# Fitting a minibinder to a cyanobacterial DUF433 protein

The surface covered by the binder was a largely helical face of a DUF433 domain-containing protein from an unclassified cyanobacterium. It combined nonpolar side chains with two lysines and a neighbouring polar loop. Nothing here was made or tested in a lab: both the structures and the binding outcomes are predictions.

Target sequence: MQPFTRITCDSEFMAGKPCIRHLPITVETIISMMASHYSTAEIRQTYPELEEADFKEVIAYAKWRIQETNPIDIGNKKVEKICESAT

Starting binder, 80 residues: SEKNKEIKKELTELIASFKKGFYELKKSKNKKKIKKKFEKSSKKRMKELKELVKKSDDEEVKLLWELLEIFAYVFFKKYD

Modelled complex:
């Protein structure tokens, strides 16, 4: 069970991808934009619904996913996805 | 502000380097060699950036540092 209130994982919404507060905005998308030189201000211009606290929880969620489960098993799937989305 | 802009640039460039390195790891038969190459090129730079990040009040600088740590952790720990 994840302790993050701003991250929604609903199998019937966005194909179960982790999203921001049931908005059609995935964790993957935000990480990819931050890694591609977009400032949080620029991201919020694209997605005005986002709040400053959402960015903090997106990063904390990604870090928690890596540290919460067996570190050896995480990287084969969840970590590759995080890294690919940052392209 | 100009210092924070430079720090953000260097953080995102290093993240991009790890992203490219993941593709090398996926194709490599000798993942230890690729990890050693990236350790040599990145360790000193990350140490210097960490000190700059500690001094910064910019929230985005701290977010990008956390993201860099995620990419580095995955890169060095997961691809055995």

The binder initially made most of its contacts through its third helix. Its Leu63, Leu67 and Ile70 lay against the target's nonpolar patch, which included Met34, Ala35, Phe55, Ile59 and Ile66. Binder Glu59 formed a salt bridge with target Lys56, and binder Glu66 and Glu69 did so with target Lys63. At the loop, binder Glu60 hydrogen-bonded to the backbone of target Thr40, while Thr12, on the binder's first helix, met target His37.

A script chose the substitutions. Each mutant was built on and compared with the best design so far, called the current lead.

## 1. E66I

When E66I was applied, predicted binding weakened sharply. Binder Glu66 had rested against target Ile59 and paired with target Lys63, whereas the mutant could not be placed reliably on the target. Isoleucine can offer nonpolar contact but cannot balance a lysine's charge, so the missing salt bridge was a likely cause. The starting design remained the current lead.

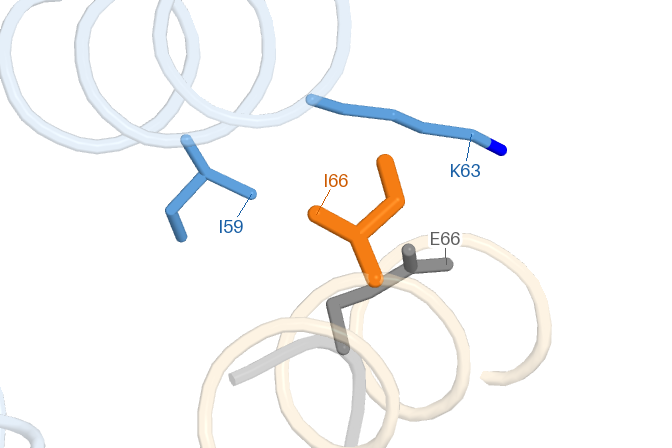
E66I near target Ile59 and Lys63, with the old side chain gray, the new one orange and target residues blue. These views use one predicted model apiece and draw its polar contacts as dashes; only those that persist from model to model count as bonds in the text.

## 2. E66M+L67K

In silico, the affinity of E66M+L67K fell far below that of the current lead, and no dependable binding arrangement emerged. Methionine removed the charge that had paired with target Lys63. Lysine put a charge where binder Leu67 had nestled against target Met34, Ala35 and Ile59. Either could have done the damage, and neither was kept.

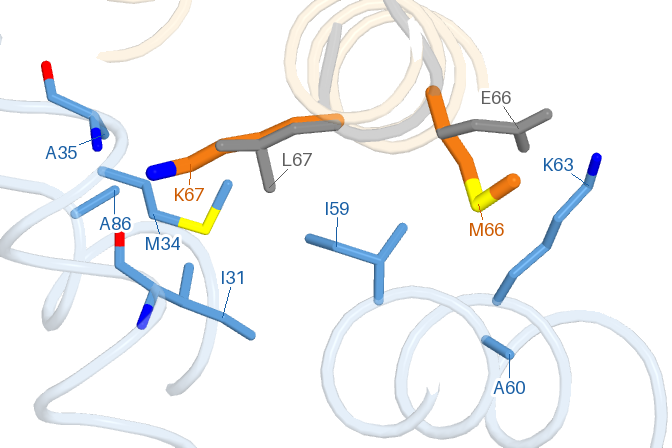
E66M+L67K, overlaid on the earlier design's pose, with target residues including Met34, Ala35, Ile59 and Lys63.

## 3. F22I+K26R

According to the structural model, F22I+K26R increased binding to the target. Both positions lay on the binder's first helix, and neither touched the target consistently before or after. The binder did settle into a different position, but the contacts did not explain the gain or show which substitution mattered. This mutant became the current lead.

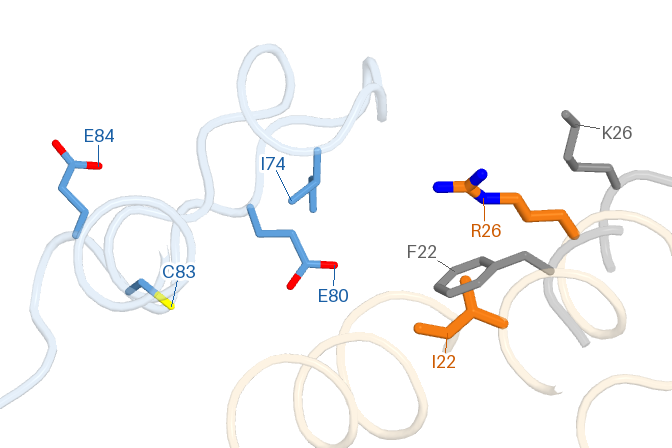
F22I+K26R with target Ile74, Glu80, Cys83 and Glu84.

## 4. L63H+L67D

Relative to the current lead, L63H+L67D made a much poorer predicted binder. Binder Leu63 had leaned on target Phe55 and Lys56, and binder Leu67 on target Ile31, Met34 and Ile59. With both replaced, the complex became uncertain. Burying polar groups without partners costs them their interactions with water, which probably counted against this pair. It was discarded.

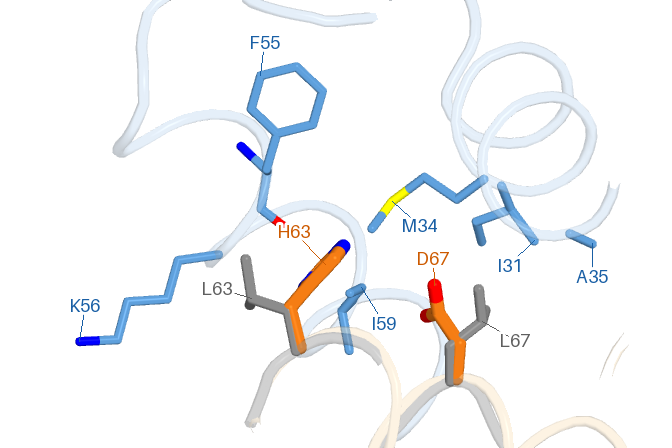
L63H+L67D, overlaid on the earlier design's pose, with target Ile31, Met34, Ala35, Phe55, Lys56 and Ile59.

## 5. E59D+E66Y

The computed verdict on E59D+E66Y was strongly destabilizing for binding. In the current lead, binder Glu59 only grazed target Lys56, and binder Glu66 lay against target Ile59. The mutant had no trustworthy placement and was dropped. Losing the acid at position 66 echoed the earlier mutants, although its salt bridge was not evident in this lead. Tyrosine's bulk or the shorter Asp59 might also have contributed.

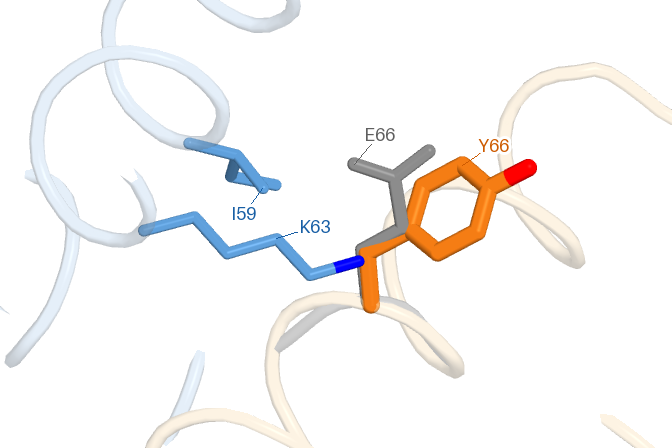
E66Y, overlaid on the earlier design's pose, with target Ile59 and Lys63.

## 6. L67Q

Carrying L67Q, the binder was expected to attach far less firmly. The leucine had fitted against target Ile31, Met34 and Ile59, but with glutamine the binder found no convincing position. Glutamine is uncharged and roughly similar in size, so this single substitution suggested that polarity alone was enough to spoil the fit. Leu67 stayed.

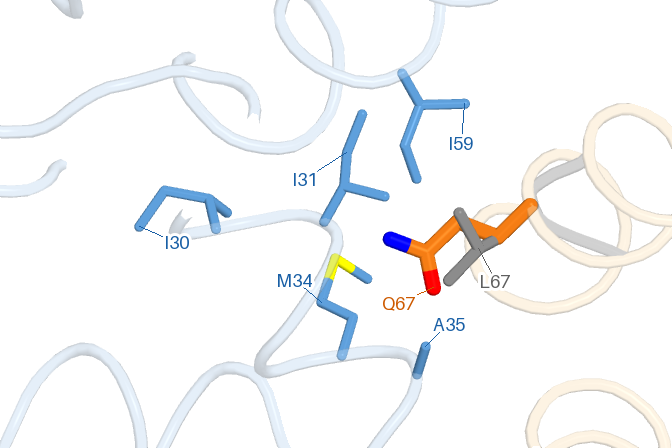
L67Q, overlaid on the earlier design's pose, with target Ile30, Ile31, Met34, Ala35 and Ile59.

## 7. E60D+L67R

With E60D+L67R applied, modelled binding weakened greatly, leaving no reliable complex. Binder Glu60 had touched target Ser39 and Thr40 and hydrogen-bonded to the latter's backbone, a reach that the shorter aspartate might not match. Arginine brought a large charged group to the site formed by target Ile31, Met34 and Ile59. The two effects could not be separated, and both substitutions were dropped.

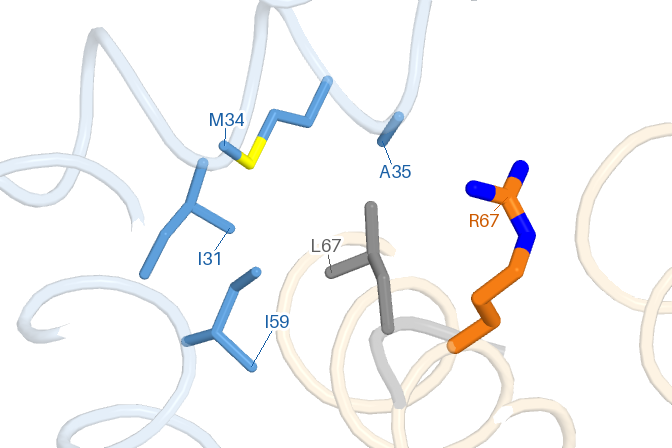
L67R with target Ile31, Met34, Ala35 and Ile59.

## 8. E13Y+E69R

The computed affinity of E13Y+E69R declined steeply from that of the current lead. Binder Glu13 had only brushed target His37, whereas binder Glu69 had formed a salt bridge with target Lys63. The mutant's position on the target was unresolved. Turning that attraction into repulsion was the likelier explanation, though Tyr13 was not tried alone. The current lead stood.

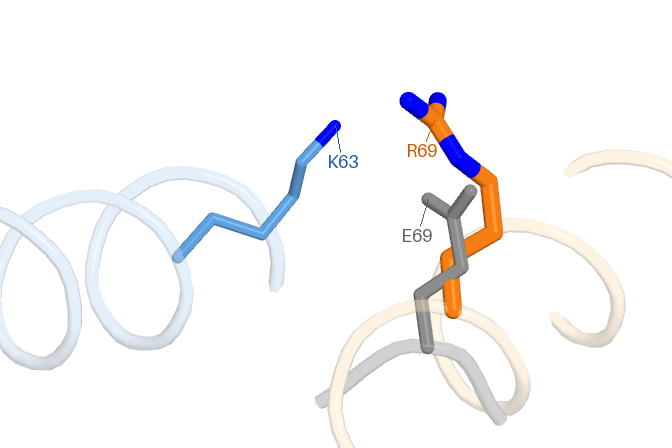
E69R with target Lys63.

## 9. T12H+I70V

The structural model indicated that T12H+I70V increased binding. Binder His12 lay against target His37, as the threonine had, perhaps offering a broader surface with its ring. Binder Val70, one carbon smaller than isoleucine, kept contact with target Lys63 and Ile66 but no longer reached target Ala62. The contacts gave no clear reason for the gain, and neither substitution could be credited alone. Both passed into the new current lead.

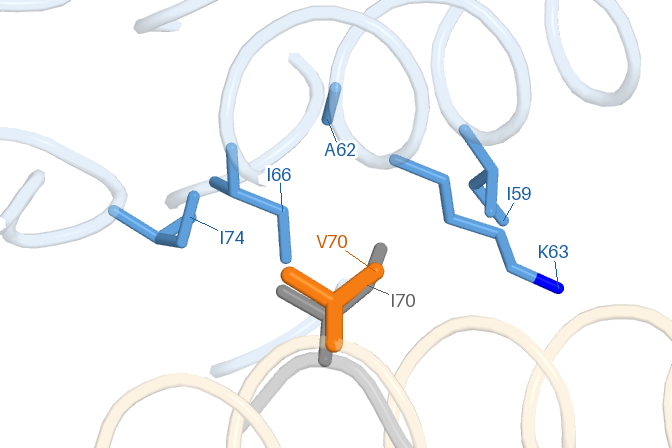
I70V with target Ile59, Ala62, Lys63, Ile66 and Ile74.

## 10. L67K

Compared with the current lead, L67K gave a far poorer predicted binder. Binder Leu67 now sat against target Ile31, Met34 and Ala35, and the lysine mutant could not be positioned with any certainty. Those nonpolar side chains offered nothing to compensate a buried charge, an explanation consistent with every polar replacement tried here. The leucine was retained.

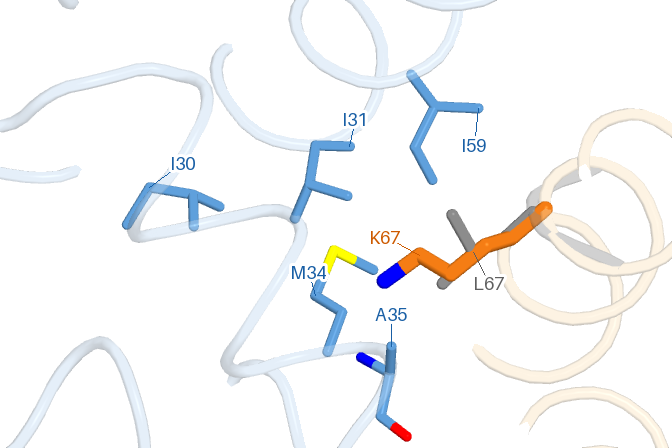
L67K, overlaid on the earlier design's pose, with target Ile30, Ile31, Met34, Ala35 and Ile59.

## 11. K19Y+L67K

For K19Y+L67K, the predicted effect on binding was severely destabilizing. Binder Lys19 had only skimmed target Ser36, while Leu67 had covered target Ile31, Met34 and Ala35. Again no credible arrangement appeared, and the mutant was set aside. Because L67K alone had done the same, this showed only that Tyr19 did not rescue it.

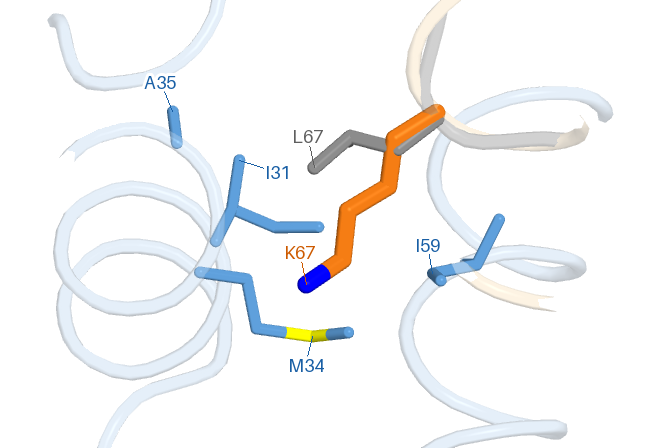
L67K, overlaid on the earlier design's pose, with target Ile31, Met34, Ala35 and Ile59.

## 12. E66R+V70L

Carrying E66R+V70L, the binder was predicted to hold the target less firmly. Binder Glu66 had paired with target Lys63, whereas Arg66 lay against target Ile59 and Lys56, close to the latter's positive charge. Binder Leu70 touched target Ala62 and Lys63 but let go of target Ile66.

The binder shifted, and its Glu69 also lost its salt bridge to target Lys63. New contacts from binder Leu67 to target Ile59 and from binder Phe71 to target Cys83 apparently did not make up for the poorer charge pairing. Neither substitution was kept.

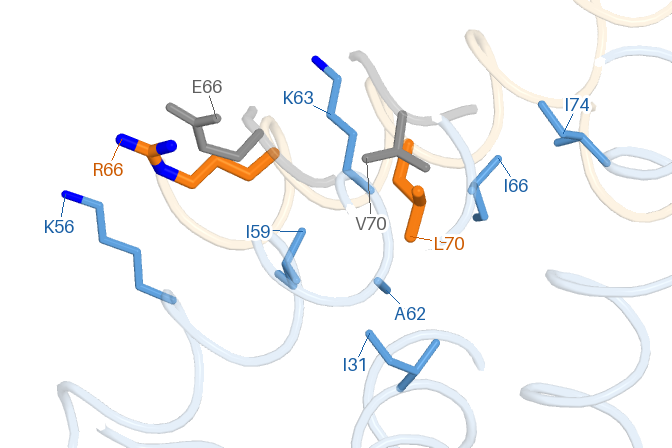
E66R+V70L with target residues including Lys56, Ile59, Ala62, Lys63 and Ile66.

## 13. L63N+L64V

When L63N+L64V was applied, predicted binding dropped markedly. Binder Leu63 had spanned target Met34, Phe55, Lys56 and Ile59, but in the shifted complex Asn63 reached only Ile59. Binder Val64 lost the leucine's faint contact with target Met34. The lost nonpolar coverage at position 63 was the more plausible cause, though it was not isolated. Both leucines stayed.

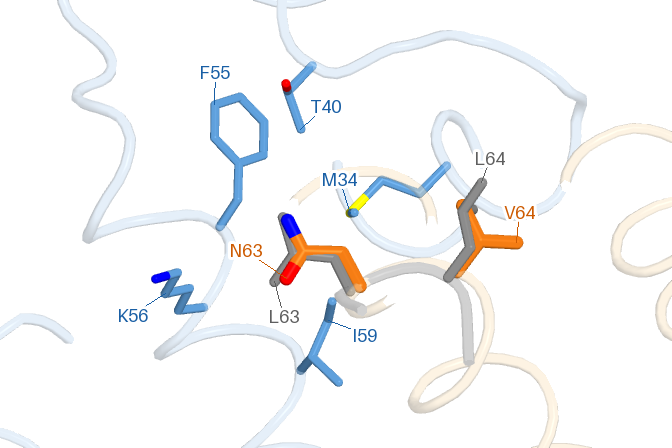
L63N+L64V with target Met34, Thr40, Phe55, Lys56 and Ile59.

## 14. A16D

In silico, the affinity of A16D improved over that of the current lead. Binder Ala16 had made no lasting contact, whereas Asp16 lay against target His37 and hydrogen-bonded to it. Binder Lys19 also gained a hydrogen bond to the backbone of target Ala35. A carboxylate is a good acceptor for a histidine's ring NH, and it probably helped secure the first helix beside the loop. This mutant became the current lead.

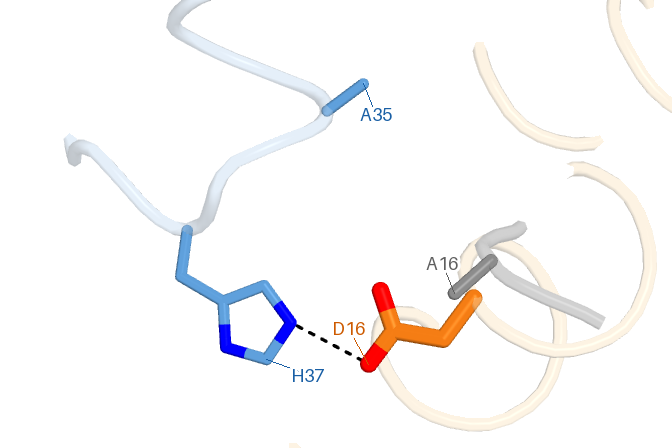
A16D with target Ala35 and His37.

## 15. E10A

According to the structural model, E10A left binding essentially unaffected. Neither glutamate nor alanine at this first-helix position made steady contact with the target, so there was apparently little to gain or lose. The current lead kept Glu10.

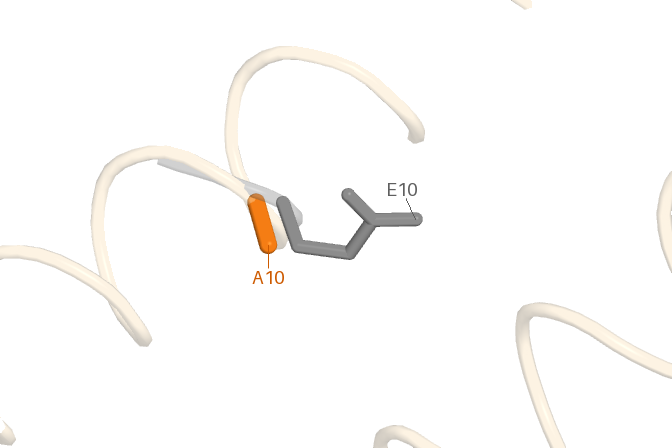
E10A, with no target residue close enough to be drawn.

## 16. Y23K+D80N

Relative to the current lead, Y23K+D80N made a better predicted binder. Binder Lys23 reached target Thr87, which the tyrosine had not steadily touched, while binder position 80 made no lasting contact as either residue.

Elsewhere, binder Lys19 gained a hydrogen bond to the backbone of target Ala86, binder Lys78 met target Glu80, and binder Tyr79 hydrogen-bonded to target Glu84. Binder Leu67 lost contact with target Ile31. Both substitutions made the binder more positive, which may have suited this acidic end of the target. They were carried forward together, their separate contributions unknown.

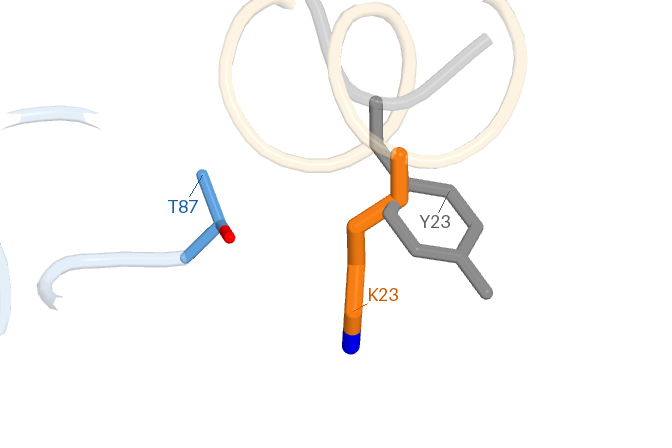
Y23K with target Thr87.

## 17. I22E+E59Q

The computed verdict on I22E+E59Q was destabilizing for binding. Binder Ile22 had by now come to rest against target Thr87. Glu22 lost that contact, binder Lys19 and Lys23 also left Thr87, and Lys19 gave up its hydrogen bond to target Ala86. Binder Gln59 gained only a glancing contact with target Lys56. The losses clustered around position 22, pointing to the new acid without proving it responsible. The pair was not kept.

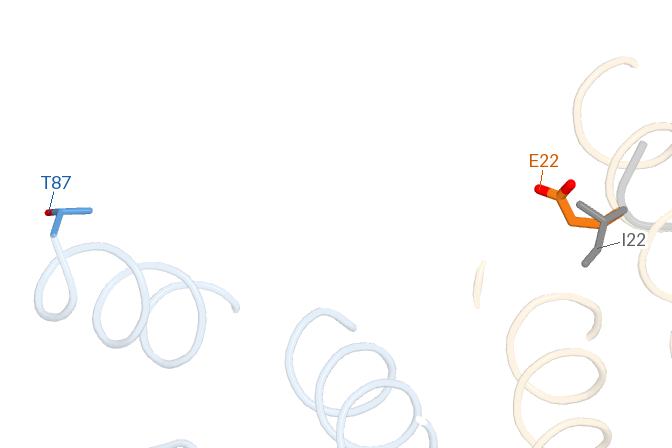
I22E with target Thr87.

## 18. K19E

Carrying K19E, the binder was expected to attach less firmly. Binder Lys19 had hydrogen-bonded to the backbones of target Ala35 and Ala86 and lain against target Ala35 and Thr87. Glu19 merely grazed Ala35. As the binder shifted, its Lys23, Leu63 and Leu67 lost contact with target Thr87, Met34 and Ala35, respectively. Lysine can donate hydrogen bonds to backbone carbonyls and a carboxylate cannot, which probably explained the loosening. Lys19 was retained.

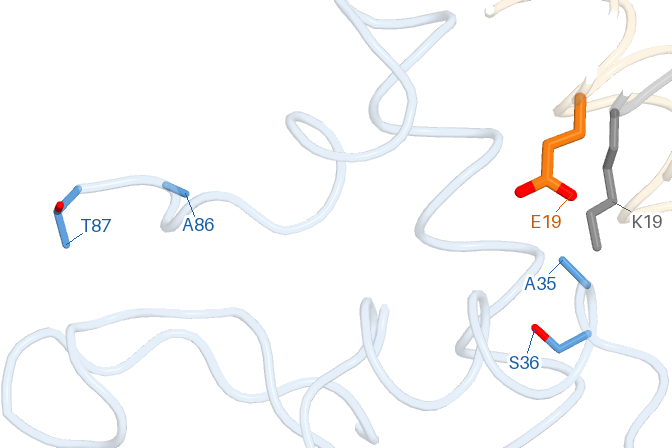
K19E with target Ala35, Ser36, Ala86 and Thr87.

## The overall best design

The best design was mutant 16, which carried T12H+A16D+F22I+Y23K+K26R+I70V+D80N. It was predicted to bind far better than the starting design, and its interface was modelled with confidence.

Final binder: SEKNKEIKKELHELIDSFKKGIKELRKSKNKKKIKKKFEKSSKKRMKELKELVKKSDDEEVKLLWELLEVFAYVFFKKYN

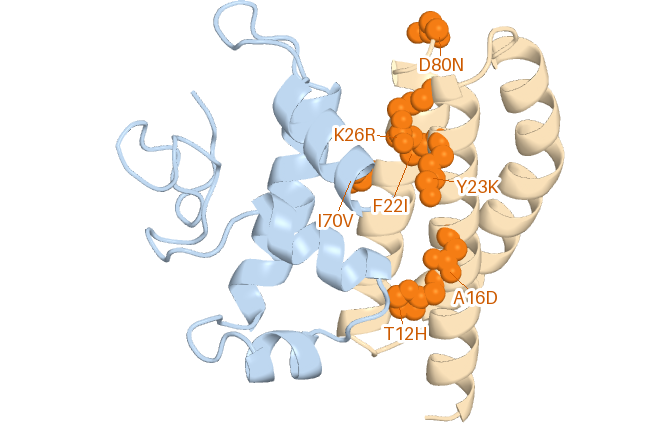
The whole final complex, with the target pale blue, the binder pale orange and side chains that differ from the start as orange spheres.

## What this target wants from a binder

The predictions favored a nonpolar centre on the binder's third helix, with Leu63 against target Met34, Phe55, Lys56 and Ile59, and Leu67 against target Met34 and Ala35. Valine served at position 70. Binder Phe71, Tyr73 and Val74 extended the coverage toward target Ile66 and Cys83, though they were never varied.

Around that centre, the predictions favored acids at binder positions 66 and 69, facing target Lys63. Binder Glu60 supplied hydrogen bonds to target Thr40, but was never changed on its own. On the first helix, the preferred design placed His12 and the hydrogen-bond acceptor Asp16 against target His37, and used Lys19 as a long donor linking the backbones of target Ala35 and Ala86. Binder Ile22, Lys23 and Arg26 covered target Thr87 and Glu84, with Lys78 and Tyr79 also engaging that acidic end.

The predictions argued most clearly against a polar or charged residue at binder position 67, loss of the acid at 66, and an acid at 19. On the weaker evidence of paired substitutions, they also disfavored a polar residue at 63, a positive charge at 69 and an acid at 22.